Substitutions in a minibinder against a Rhodobacterales CAP domain protein

The target is a CAP domain-containing protein from Rhodobacterales.

Target sequence: MKIRITAIVATLSLALSACNPSVSNTTGSSETQRLSLGQSVDIAAVGARISALRAGQGLVRPLGHSAALQAAAQAHADDMARTGEFSHRGTNGSTVSSRLRSAGYNACFNAENIAYGQTRIAQVFQDWMSSPGHRRSILAAEATQFGFARNGTYSVLLLGRSC

Starting minibinder: MEFLRVKPFKYKDRIIYAFEAEDYWLVFDMRDGELFRVPKDIMKKIKSYEDFAEKVKKGKIKEVEE

Every structure and every effect on binding described here comes from computation rather than experiment.

What D32V does, basically, is leave predicted binding as it was. The binder's D32 sits in a loop with no lasting hold on the target, and valine only grazes the target's Q126. The binder settles a little differently, bringing its F3 against the target's A44, but to no net benefit. The starting design remains the current lead.

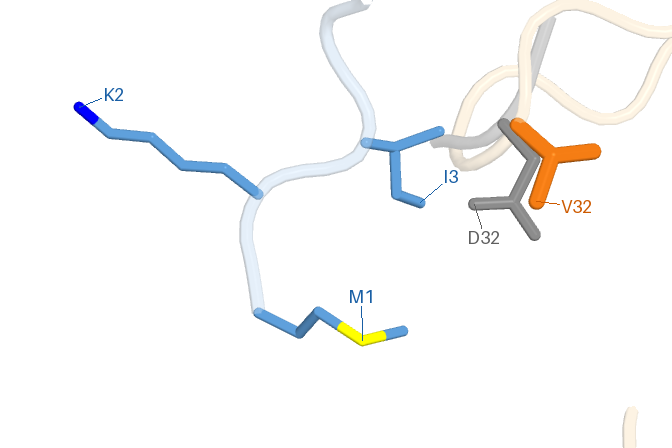
D32V near target residues M1, K2 and I3, with the old side chain gray, the new one orange and the target's residues blue. Dashes in these pictures mark polar contacts in a single prediction; the text counts only contacts that most of the models share.

Relative to the current lead, F28E with G33E is predicted to disfavor complex formation. In the lead, F28 extends from the binder's third strand onto the target's R49, A52 and L53, while the backbone of G33 hydrogen-bonds to R49. The variant cannot be placed reliably, so its contacts are unknown. Glutamates might look attractive near an arginine, but one puts charge on a largely nonpolar patch and the other removes glycine's backbone freedom. Either could be responsible, and neither is kept.

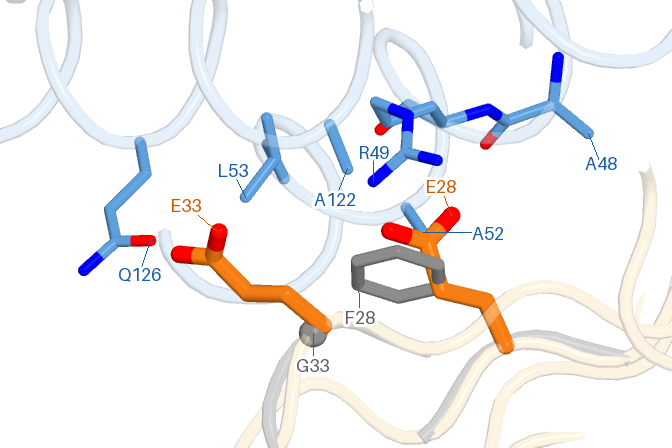
F28E and G33E laid onto the earlier design's pose, with target residues A48, R49, A52, L53, A122 and Q126.

In our computational screen, F19W with M30V is predicted to weaken binding. F19, on the binder's second strand, covers A48, S51 and A52 of a target helix, and the loop residue M30 lies against the target's A52 and L53. The variant's placement is uncertain. Tryptophan may be too bulky or valine too short, but the pair does not tell us which, and both are dropped.

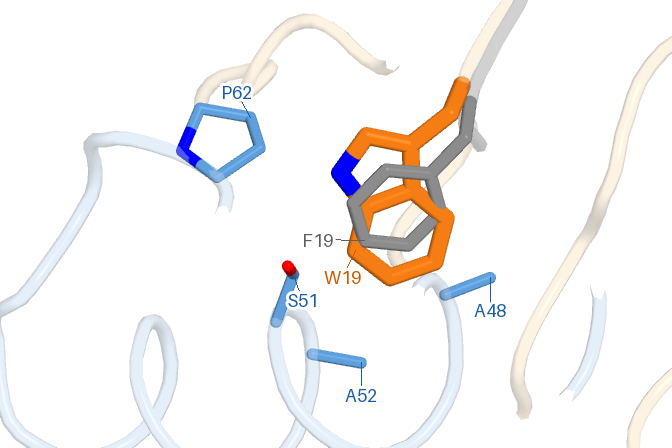
F19W laid onto the earlier design's pose, with target residues A48, S51, A52 and P62.

According to the prediction, the D32E variant binds about as well as the current lead, which stays in place. The binder shifts, but the longer acid finds no more of a partner than aspartate does. Together with the valine result, this suggests a tolerant position.

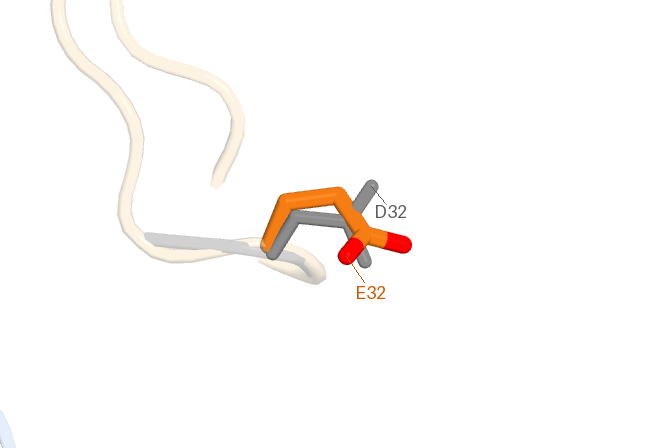
D32E with the old binder laid onto the new pose and no target residue close enough to draw.

For M1L, predicted binding holds steady. The binder's N-terminal methionine rests against the target's I43, A44, H65 and F146. Leucine, in a somewhat altered pose, lets go of I43 and retains the rest. Another nonpolar side chain apparently serves here, though with no advantage, so methionine stays.

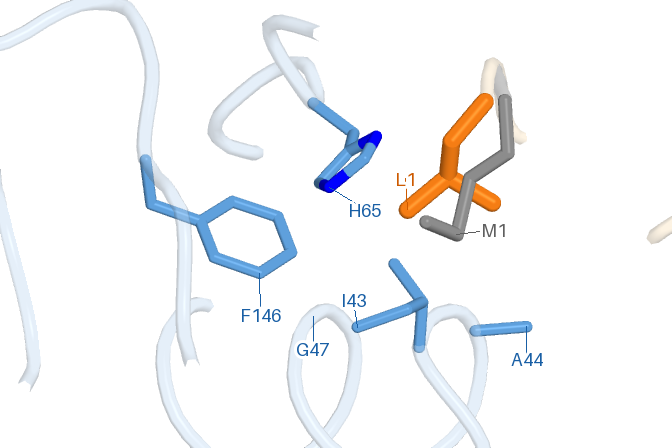
M1L with target residues I43, A44, G47, H65 and F146.

What M30L and E66D do together is boost predicted binding. In the binder's loop, L30 keeps methionine's contact with the target's L53 but gives up A52. At the C-terminus, E66 forms a salt bridge with the target's R49 and leans on R120 and I121, whereas the shorter D66 touches only I121. Meanwhile the binder repositions, and its F3 picks up the target's A44 and G47. Both substituted residues lose contacts, so the gain may come from the new seating, though neither can be credited alone. This variant becomes the current lead.

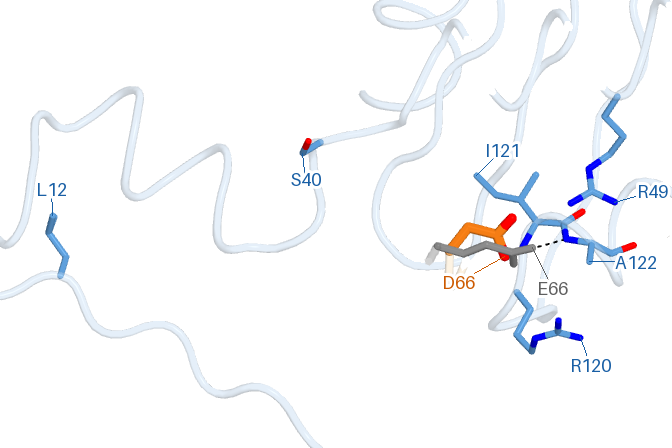
E66D with target residues L12, S40, R49, R120, I121 and A122.

Relative to the current lead, M1I is predicted to leave complex formation essentially unaffected. In this lead, the binder's M1 touches the target's I43, A44 and F146. Isoleucine keeps I43 and A44 but misses F146, and as the binder moves its F3 slips off G47. Again the position seems to accept different aliphatic shapes, and the lead is unchanged.

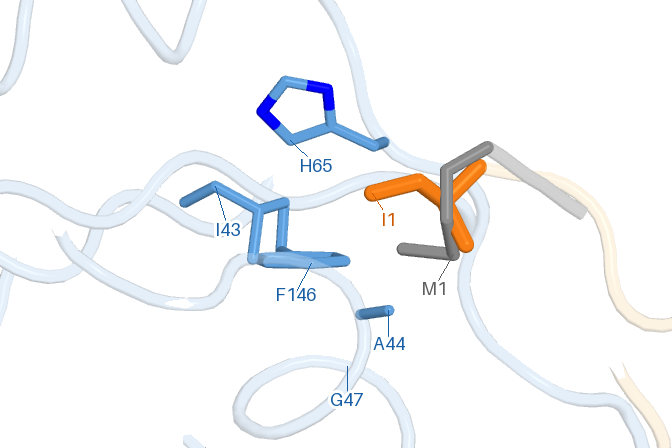
M1I with target residues I43, A44, G47, H65 and F146.

In our screen, F19L is predicted to weaken binding. The binder's phenylalanine spans the target's A48, S51 and A52, and with leucine there is no dependable model of the complex. Those small side chains leave a shallow surface that a broad ring can cover, so being hydrophobic is probably not enough. F19 is retained.

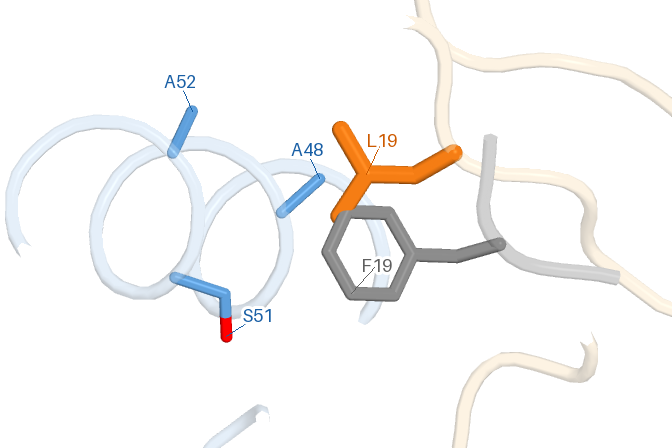
F19L with target residues A48, S51 and A52.

According to the prediction, the variant carrying F19Q and L26A binds far worse than the current lead. L26, on the binder's third strand, normally meets the target's A44, A45 and A48, next to the patch under F19. The variant has no trustworthy placement. A polar amide in place of the ring and a methyl in place of leucine plausibly strip much of the nonpolar cover from this helix, though their shares cannot be separated. Both are discarded.

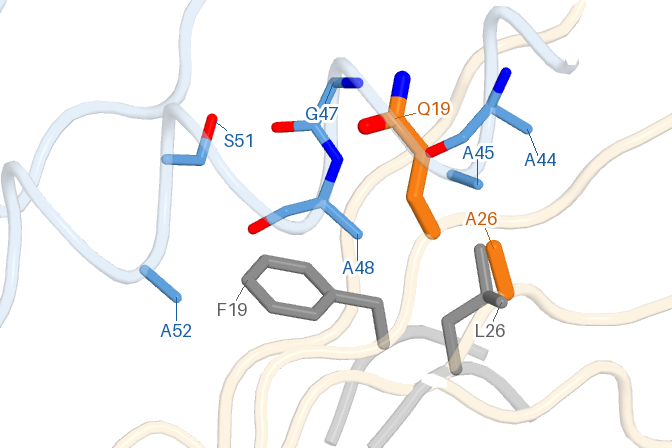
F19Q and L26A with target residues A44, A45, G47, A48, S51 and A52.

For K7L with D66Q, predicted binding is far higher. Position 7, on the binder's first strand, stays clear of the target as either lysine or leucine. The visible change is at position 66, where aspartate touches only the target's I121. Glutamine keeps that contact, nestles against V41 and D42, and hydrogen-bonds to the backbone of S40 and D42. The binder's Y17 also gains contact with G56, while its F3 leaves A44.

A neutral amide can donate hydrogen bonds to backbone carbonyls, which a carboxylate cannot, and it avoids repulsion from the target's D42. That makes Q66 the likelier contributor, but K7L may help too, and no variant separates them. Both pass into the new lead.

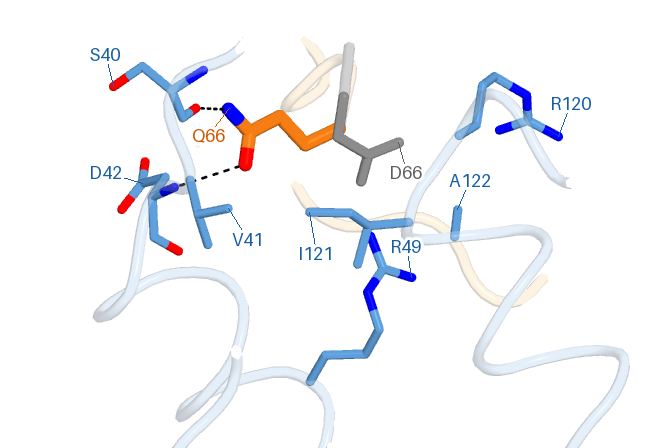
D66Q with target residues S40, V41, D42, R49, R120, I121 and A122.

What E2A does is reduce predicted binding. Neither glutamate nor alanine at this binder loop position engages the target consistently, so direct contacts do not explain the loss. The binder does shift, and E2 lies between the interface residues M1 and F3, so an indirect effect on the N-terminus is conceivable. Glutamate stays.

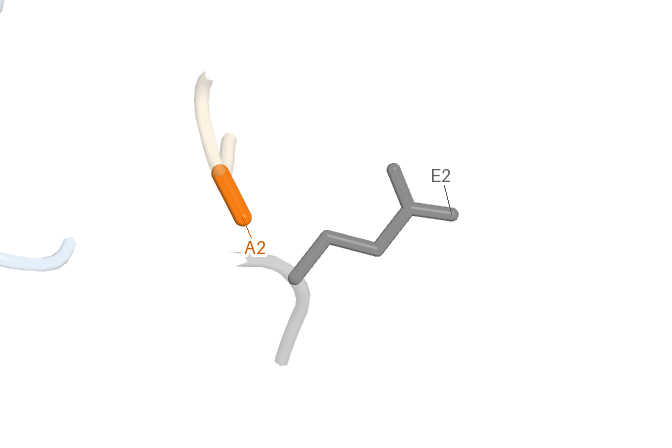
E2A with the old binder laid onto the new pose and no target residue near enough to show.

Relative to the current lead, I15M is predicted to favor complex formation. Position 15 is on the binder's second strand, which also carries Y17 and F19, but neither isoleucine nor methionine makes a persistent contact with the target. The contacts offer no explanation for the gain. M15 is carried forward.

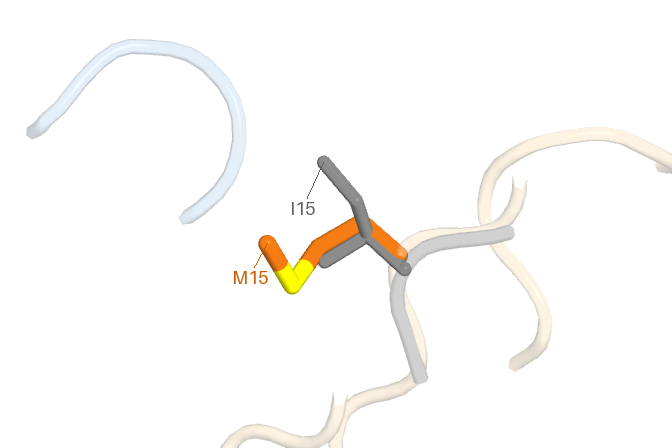
I15M, with no target residue close enough to draw.

In the screen, F19L with E63Y is predicted to weaken binding sharply. The binder's L19 reaches only the target's A48, leaving S51 and A52 uncovered. Its L30 also loses L53, although F3 gains P62. The binder's loop residue E63 forms a salt bridge with the target's R120 in the starting design, but has no stable partner in the current lead, and tyrosine finds none either. F19L is unfavorable by itself in an earlier lead, so it probably accounts for at least part of the drop. Neither substitution is kept.

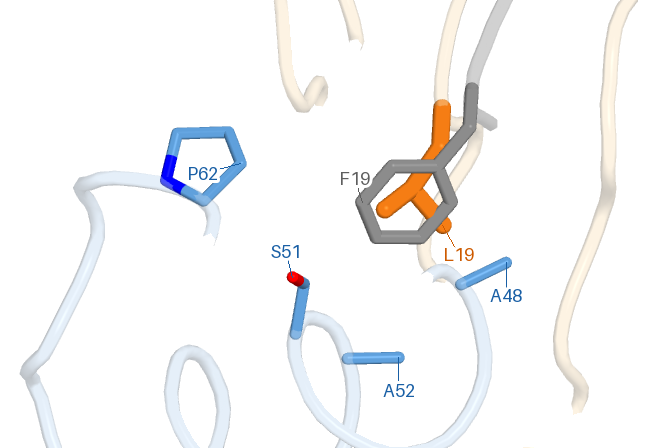
F19L with target residues A48, S51, A52 and P62.

According to the prediction, the E22D variant binds much as the current lead does. This binder loop position has no regular contact with the target before or after, and shortening the side chain preserves its charge. The lead keeps E22.

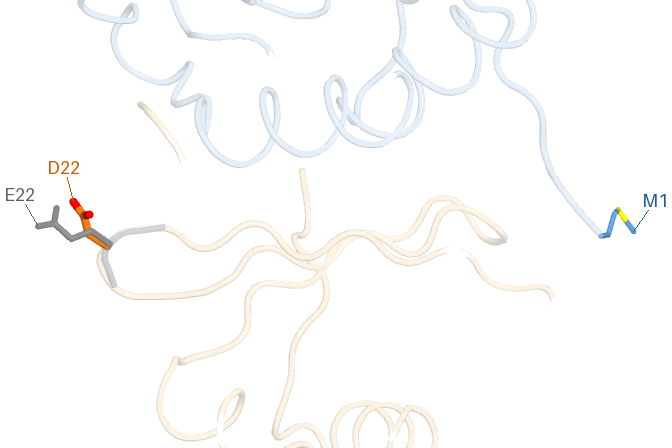
E22D with the target's M1.

For F19I, predicted binding is much lower. Like leucine, isoleucine holds on to the target's A48 but loses S51 and A52. The binder's Y17 also loses its hydrogen bond to the backbone of A55, and L30 comes away from L53. New contacts from the binder's F3 to A44 and P62 do not compensate. The phenyl ring appears both to cover its own patch and to keep neighboring residues seated along the helix, and it remains in the lead.

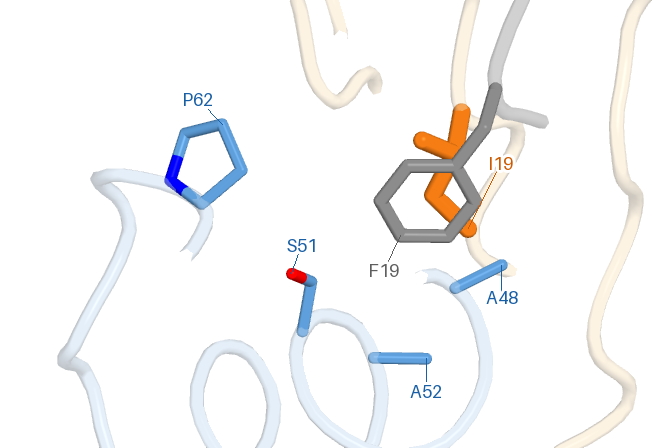
F19I with target residues A48, S51, A52 and P62.

What A21L does is raise predicted binding. Alanine in this binder loop does not reach the target, while leucine just brushes the target's A44, and the binder's F3 gains contact with P62. The larger side chain may fill out the edge of the nonpolar interface, though so light a touch makes that explanation tentative. This variant takes over as the current lead.

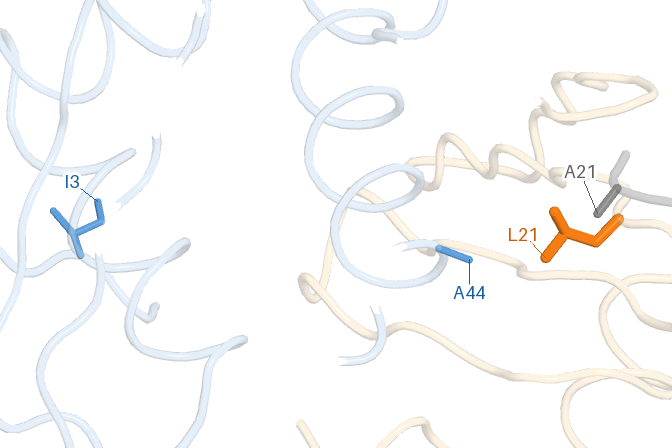
A21L with target residues I3 and A44.

Relative to the current lead, P8I with E65L is predicted to disfavor complex formation. Position 8, on the binder's first strand, is out of contact with the target in both forms, and position 65 only skims the target's R120 as either glutamate or leucine. The binder moves, however, and its Y17 loses both the hydrogen bond to A55 and the contact with G56. Removing proline's backbone constraint, or the acid near R120, might disturb the fit indirectly. Neither substitution is adopted.

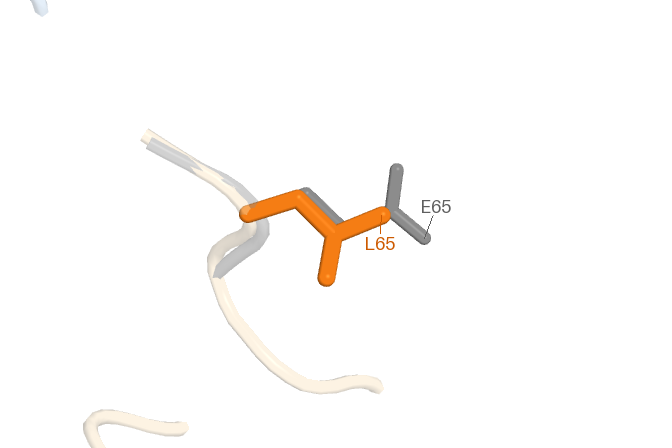
P8I and E65L with the old binder laid onto the new pose, shown around E65L, with no target residue close enough to draw.

The best design overall is the A21L variant, which differs from the start by K7L, I15M, A21L, M30L and E66Q. It is predicted to bind far better than the starting design, and its interface is modelled with confidence.

Final minibinder: MEFLRVLPFKYKDRMIYAFELEDYWLVFDLRDGELFRVPKDIMKKIKSYEDFAEKVKKGKIKEVEQ

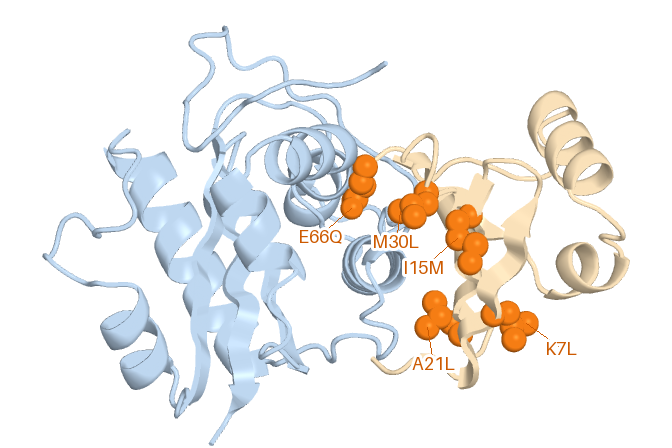
The whole final complex, with the target pale blue, the binder pale orange and the side chains that differ from the start as orange spheres.

The predictions favor a binder that lays a nonpolar sheet face over the target's alanine-rich helix from I43 to G56. The clearest preference is for phenylalanine at binder position 19, over the target's A48, S51 and A52. Around it, the binder's L26 covers A44 and A48, L35 covers A45, F28 lies over R49, A52 and L53, and L30 meets L53. At one end of the helix, the binder's Y17 combines ring packing with a hydrogen bond to the backbone of A55. Toward the other, F3 touches G47, A48 and P62, and position 1 accepts methionine, leucine or isoleucine near A44. Leucine at binder position 21 and methionine at 15 are also favored, for less evident reasons.

Polar groups belong at the rim. The binder's R37 pairs with the target's D42, and its G33 backbone hydrogen-bonds to R49, although neither is tested alone. At position 66 the favored design, which also carries L7, has glutamine rather than an acid. It bonds to the backbone of the target's S40 and D42 and rests against V41 and I121, while its own backbone engages R49 and A122.

The predictions argue against aliphatic side chains at binder position 19, and against alanine at position 2. They also disfavor, as pairs, F19W with M30V, F19Q with L26A, glutamates at 28 and 33, and P8I with E65L. The substitutions tried at 22 and 32 offer no predicted gain. What this target seems to want most is continuous nonpolar cover along its helix, with hydrogen bonds to exposed backbone at either end.